User: The target is cytidine deaminase from Saccharomycetales: MPQLDLNNLQPPFSQDHRGLTDVEFETLKTKALEARNLSYSPYSNFKVGCSILLPDNTFIKGANVENASYGACICAERTTITHAVMLGHRSFKALAVSTELESIASPCGICRQVIREFADEKLTLPIFMFNKDGSKFVKMTLDDLLPLSFGPEQLQ

The starting minibinder is: GYRAEVYKEDGIYKIDVMKDDDDNYTLYAEEPTLDELLDKAIKYAKEINFESEEDKQEAIDQVRKAVKENQ

Computed backbone of the complex, before any changes:
Amino acid sequence: MPQLDLNNLQPPFSQDHRGLTDVEFETLKTKALEARNLSYSPYSNFKVGCSILLPDNTFIKGANVENASYGACICAERTTITHAVMLGHRSFKALAVSTELESIASPCGICRQVIREFADEKLTLPIFMFNKDGSKFVKMTLDDLLPLSFGPEQLQ
Amino acid sequence: GYRAEVYKEDGIYKIDVMKDDDDNYTLYAEEPTLDELLDKAIKYAKEINFESEEDKQEAIDQVRKAVKENQ
């Protein structure tokens, strides 16, 4: 499996949380880490947490929900996004995930497409990927993770 | 309304500020001492774009209350 060299990052990979204030970054990070405790993951024992900074400048969190039929598992990003949608939100200012790995893991392809549905027009939504204790992270935009993506504009 | 909760984990004091319910966070801060936590949480509250000055003052009042309750 390929791994990023965090000591020699190249674009589009970043460790810059510019665009977020210190309080926004610290809150987003901590809530993603805490969100792992919400996980229902009895089959893999692998907890993933997600946090979202909402347009009203508040944060929500969510975690993965596994199913005995693995195709029915719901990733942390999707549980958190559906929660935000039920609260009436249709866009996000930032999204973070945290796994139990010491290294960086990125959203799966399904989750990238779900995030795309609610991303800003320029696809600049920052997505932060934290390791287990938050000591390591990578930031990318949605466009970096899903270039030339299919989105709502294409159904007009 | 706003609420604040102070707690301690692994020797570090921490504070959450929530809006309306437990799932709707406004800020988080942590520091080794309650005095440092208070200063940081107030600094953070002043950086947040609250809907009104009254909301900002309520959040700050709740931070002070929560820290005082943990002294």

Where do they meet?

Expert: The binder covers a target helix, from D22 to E34, and the neighbouring strand, from N57 to K61. Its third strand lies along the target's strand, while its first helix meets the target's helix. All structures and effects on binding here are computed, not measured.

User: What does E47N do in the first round?

Expert: Binder E47, in helix 1, only grazes target V23. With asparagine, the modelled interface deteriorates sharply. No reliable pose emerges, and so faint a contact hardly explains the loss, though asparagine may support the helix less well.

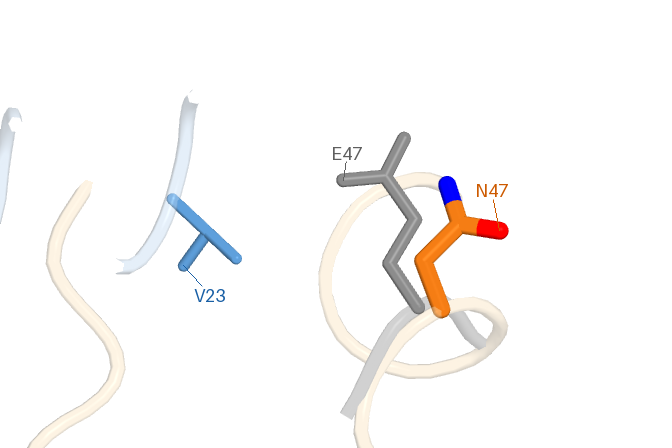
E47N is overlaid on the parent's pose near target V23, with the old side chain gray, the new one orange and target residues blue. These views use one predicted model apiece and draw its polar contacts as dashes; the text follows the consensus of the predictions, so the two can differ.

User: And Y7N?

Expert: Binder Y7, on strand 1, hydrogen-bonds to target E34. The substitution is predicted to be very harmful. The binder cannot be placed with confidence, perhaps because asparagine is too short to reach that glutamate.

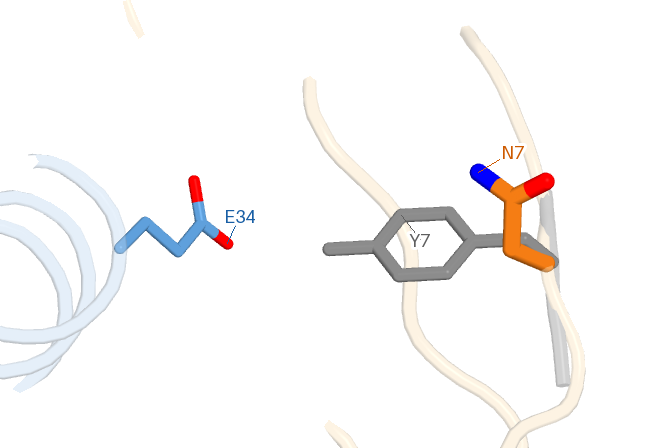
Y7N is overlaid on the parent's pose beside target E34.

User: What about D23V with N24D?

Expert: Both sit in a binder loop, where D23 brushes target F59 and I60, and N24 rests against target T58 and hydrogen-bonds to it. The modelled interface deteriorates greatly. There is no dependable pose, and neither substitution can be blamed alone.

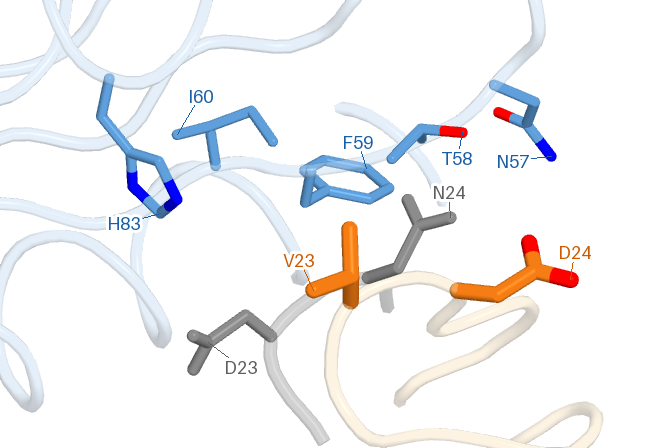
D23V and N24D appear with target N57, T58, F59 and I60.

User: How does Y28H with E47G fare?

Expert: Binder Y28, on strand 3, lies against target E26, T27 and T30, with a backbone hydrogen bond to T27, while binder E47 skims target V23. This pair is predicted to be very harmful, leaving the pose uncertain. Histidine offers less packing surface and glycine can loosen a helix, so either could contribute.

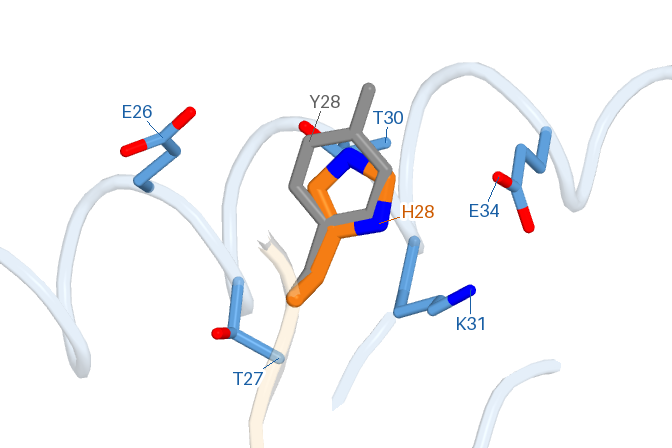
Y28H is overlaid on the parent's pose against target E26, T27 and T30.

User: What happens with A29F?

Expert: Binder A29, on strand 3, has only marginal contact with target E26. Phenylalanine makes the modelled interface deteriorate severely. No convincing arrangement is found, possibly because the ring needs more room than this position offers.

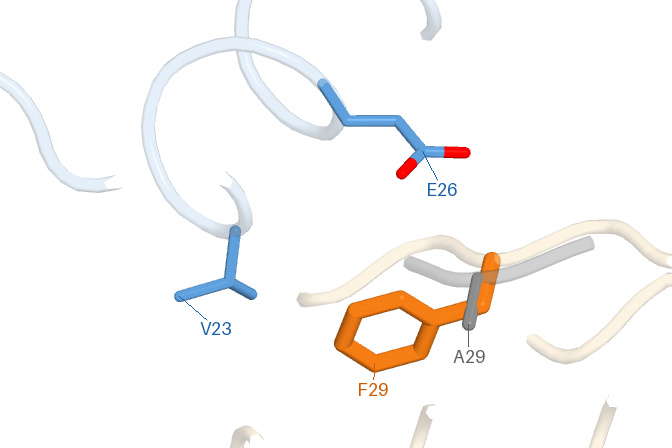
A29F is overlaid on the parent's pose near target V23 and E26.

User: And E30M?

Expert: Binder E30, also on strand 3, sits close to target E26, another negative charge. Methionine is predicted to be very harmful, with no trustworthy pose. Removing a repulsion would ordinarily help, so the contacts do not explain this.

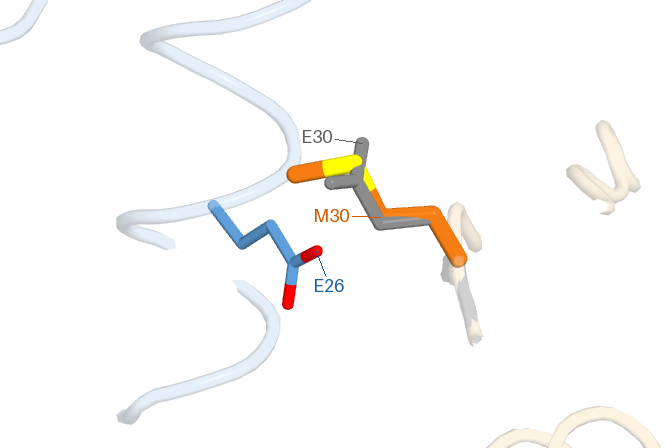
E30M is overlaid on the parent's pose beside target E26.

User: What does T26V do?

Expert: Binder T26, on strand 3, lightly touches target N57, T58 and F59. The modelled interface improves greatly, and T26V enters the parent sequence, the best design so far, on which subsequent rounds build. Valine makes the same light contacts, so they do not explain the gain. Exchanging a hydroxyl for a methyl may steady the strand or suit a sheltered position.

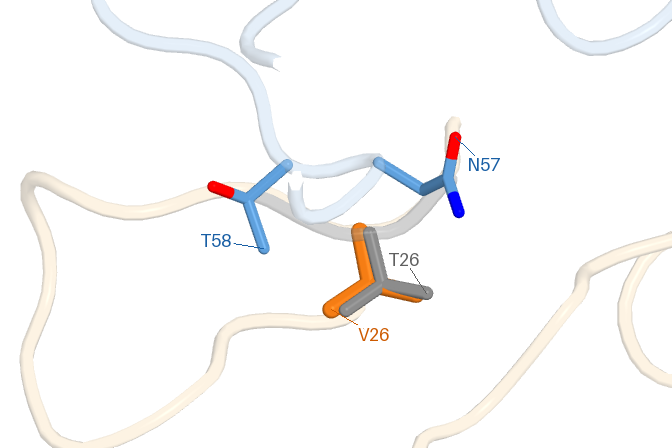
T26V is shown with target N57 and T58.

User: On that parent sequence, what about E30T?

Expert: This removes the binder glutamate near target E26 again. The modelled interface deteriorates markedly, and the pose is unresolved. Since both a polar and a nonpolar replacement fare poorly, the glutamate may serve the binder's own fold or charge balance.

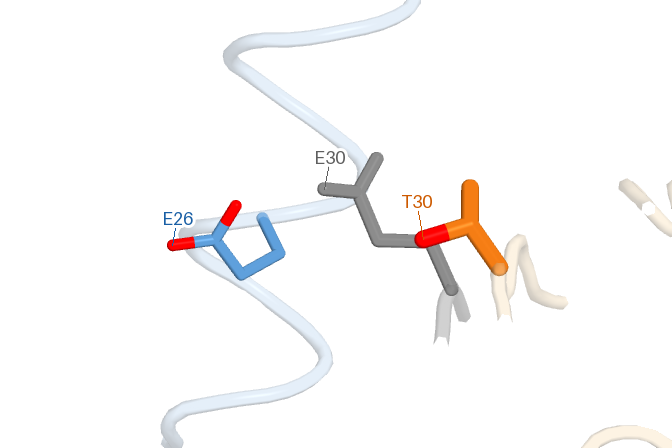
E30T is shown with target E26.

User: And A29R?

Expert: The binder's alanine just reaches target E26. Arginine is predicted to be very harmful. Although its charge complements that glutamate, no reliable pose results. As with phenylalanine, bulk may be the difficulty.

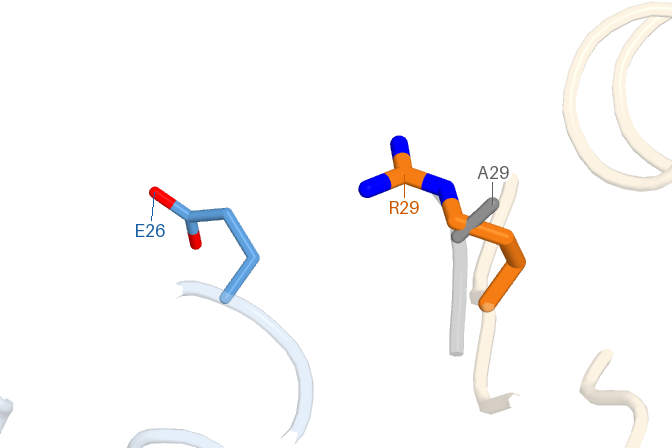
A29R appears beside target E26.

User: How about N24T with V26I?

Expert: Binder N24 packs against and hydrogen-bonds to target T58, and binder V26 grazes target N57, T58 and F59. The pair is predicted to be harmless but no real help, so the parent sequence stays. Threonine now leans on target I60 instead, while isoleucine keeps valine's faint contacts. The substitutions could be individually neutral or could cancel.

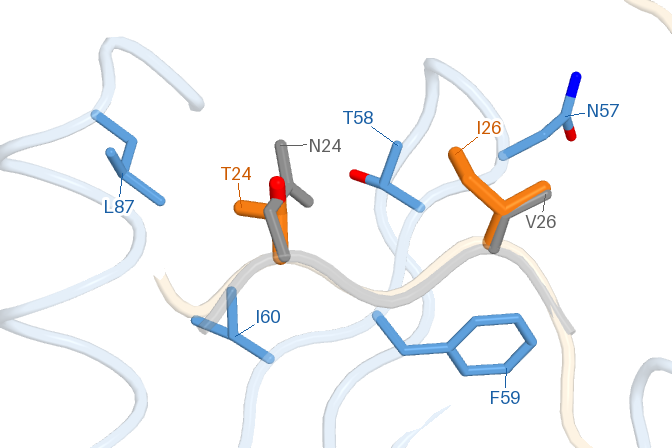
N24T and V26I appear with target N57, T58, F59 and I60.

User: What comes of D16H with Y25H?

Expert: Binder D16, on strand 2, forms a salt bridge with target K31, near the like-charged target E34. Binder Y25, on strand 3, nestles against target K31, F59 and K61, hydrogen-bonding to K61 and pairing backbones with F59. The modelled interface deteriorates drastically, with no credible pose. The lost charge, the smaller ring or both could be responsible.

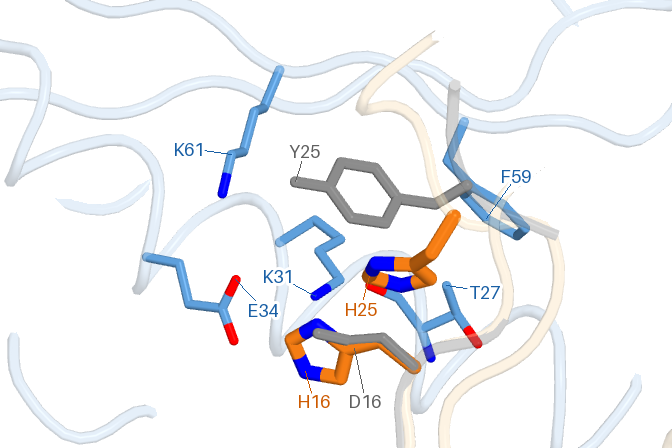
D16H and Y25H are overlaid on the parent's pose near target K31, E34, F59 and K61.

User: And N24T alone?

Expert: This replaces the binder asparagine that hydrogen-bonds to target T58. It is predicted to be helpful and joins the parent sequence. Threonine gives up that bond but sits against both T58 and I60 of the target, suggesting that packing matters more here. By comparison, V26I apparently offsets this benefit in the earlier pair.

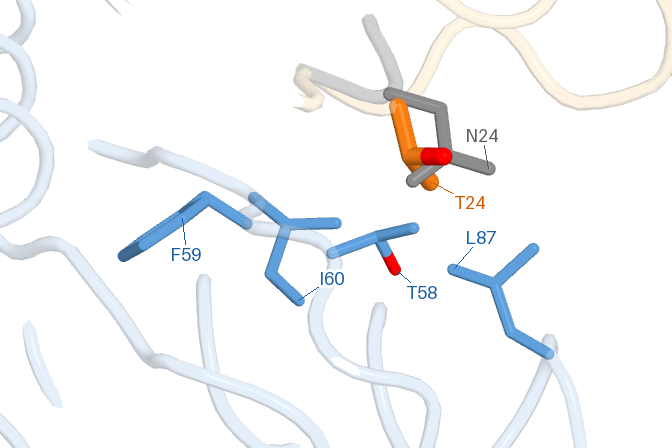
N24T is shown with target T58, F59, I60 and L87.

User: What does A29Y do?

Expert: Binder A29 still scarcely meets target E26. With tyrosine, the modelled interface deteriorates steeply and the binder's placement is uncertain. Phenylalanine, arginine and tyrosine differ in chemistry but are all large, which points to limited space.

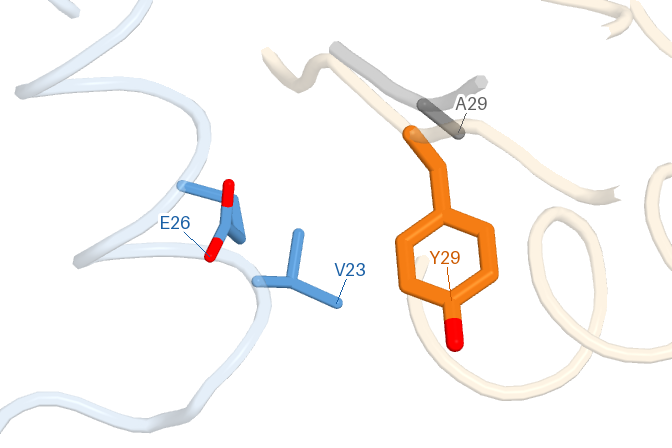
A29Y appears near target V23 and E26.

User: What about Y7R with T24V?

Expert: Binder Y7 hydrogen-bonds to target E34, and binder T24 contacts target T58 and I60. The modelled interface improves, and both substitutions pass into the parent sequence. Arginine forms a salt bridge with target E34, despite the positive target K31 nearby, while valine rests on target T58. Unlike asparagine at position 7, arginine has a long reach, which may help, but neither substitution is tested alone.

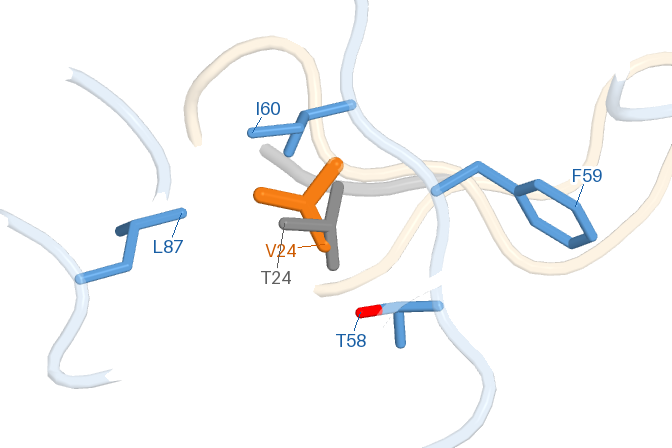
T24V is shown with target T58, F59, I60 and L87.

User: And N49S?

Expert: Binder N49, in a loop, makes a backbone hydrogen bond to target N57. The modelled interface is essentially unchanged, so the parent sequence keeps asparagine. Serine preserves the bond, which probably depends little on the side chain.

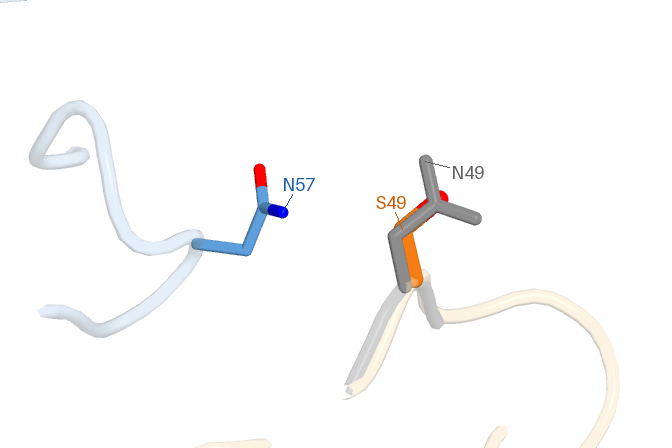
N49S appears beside target N57.

User: How does D16I with Y25E fare?

Expert: Binder D16 pairs with the charge of target K31, and binder Y25 lies across target K31, F59 and K61. The combination is predicted to be very harmful, and no dependable pose is found. Isoleucine cannot form the salt bridge and glutamate lacks an aromatic face, but their effects cannot be separated.

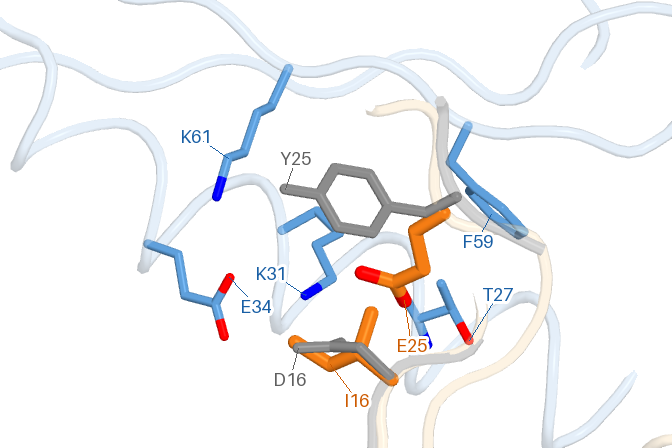
D16I and Y25E are overlaid on the parent's pose near target K31, E34, F59 and K61.

User: Which design ranks best overall?

Expert: The one carrying Y7R, N24V and T26V relative to the start. Its interface is confidently predicted and ranks far above the starting one: GYRAEVRKEDGIYKIDVMKDDDDVYVLYAEEPTLDELLDKAIKYAKEINFESEEDKQEAIDQVRKAVKENQ

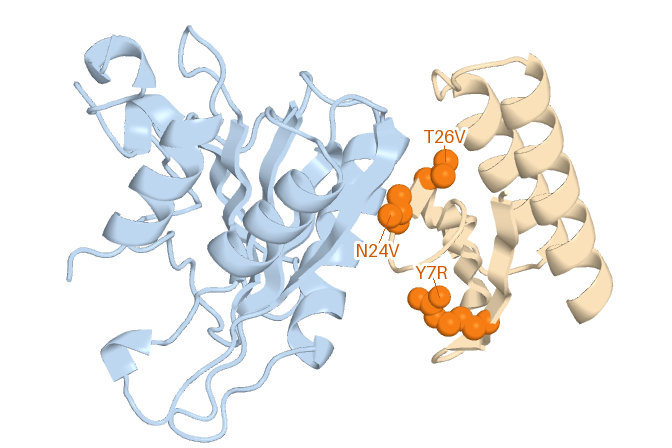
The final complex shows the target in pale blue and the binder in pale orange, with side chains that differ from the start as orange spheres.

User: What does this target want from a binder?

Expert: The predictions favor a tyrosine-rich face: binder Y25 against target K31, F59 and K61, binder Y28 against target E26, T27 and T30, and binder Y44 against target D22 and V23. Around it, binder R7, D16 and K40 form salt bridges with target E34, K31 and E26, respectively. Along the target's strand, they favor compact, branched side chains: valine at binder position 26, and threonine at 24, or valine there in combination with R7.

They disfavor bulk at binder position 29, asparagine at 7 or 47, and methionine or threonine in place of binder E30, despite its apparent repulsion. They also favor keeping binder D16, Y25 and Y28, though that evidence comes only from paired substitutions.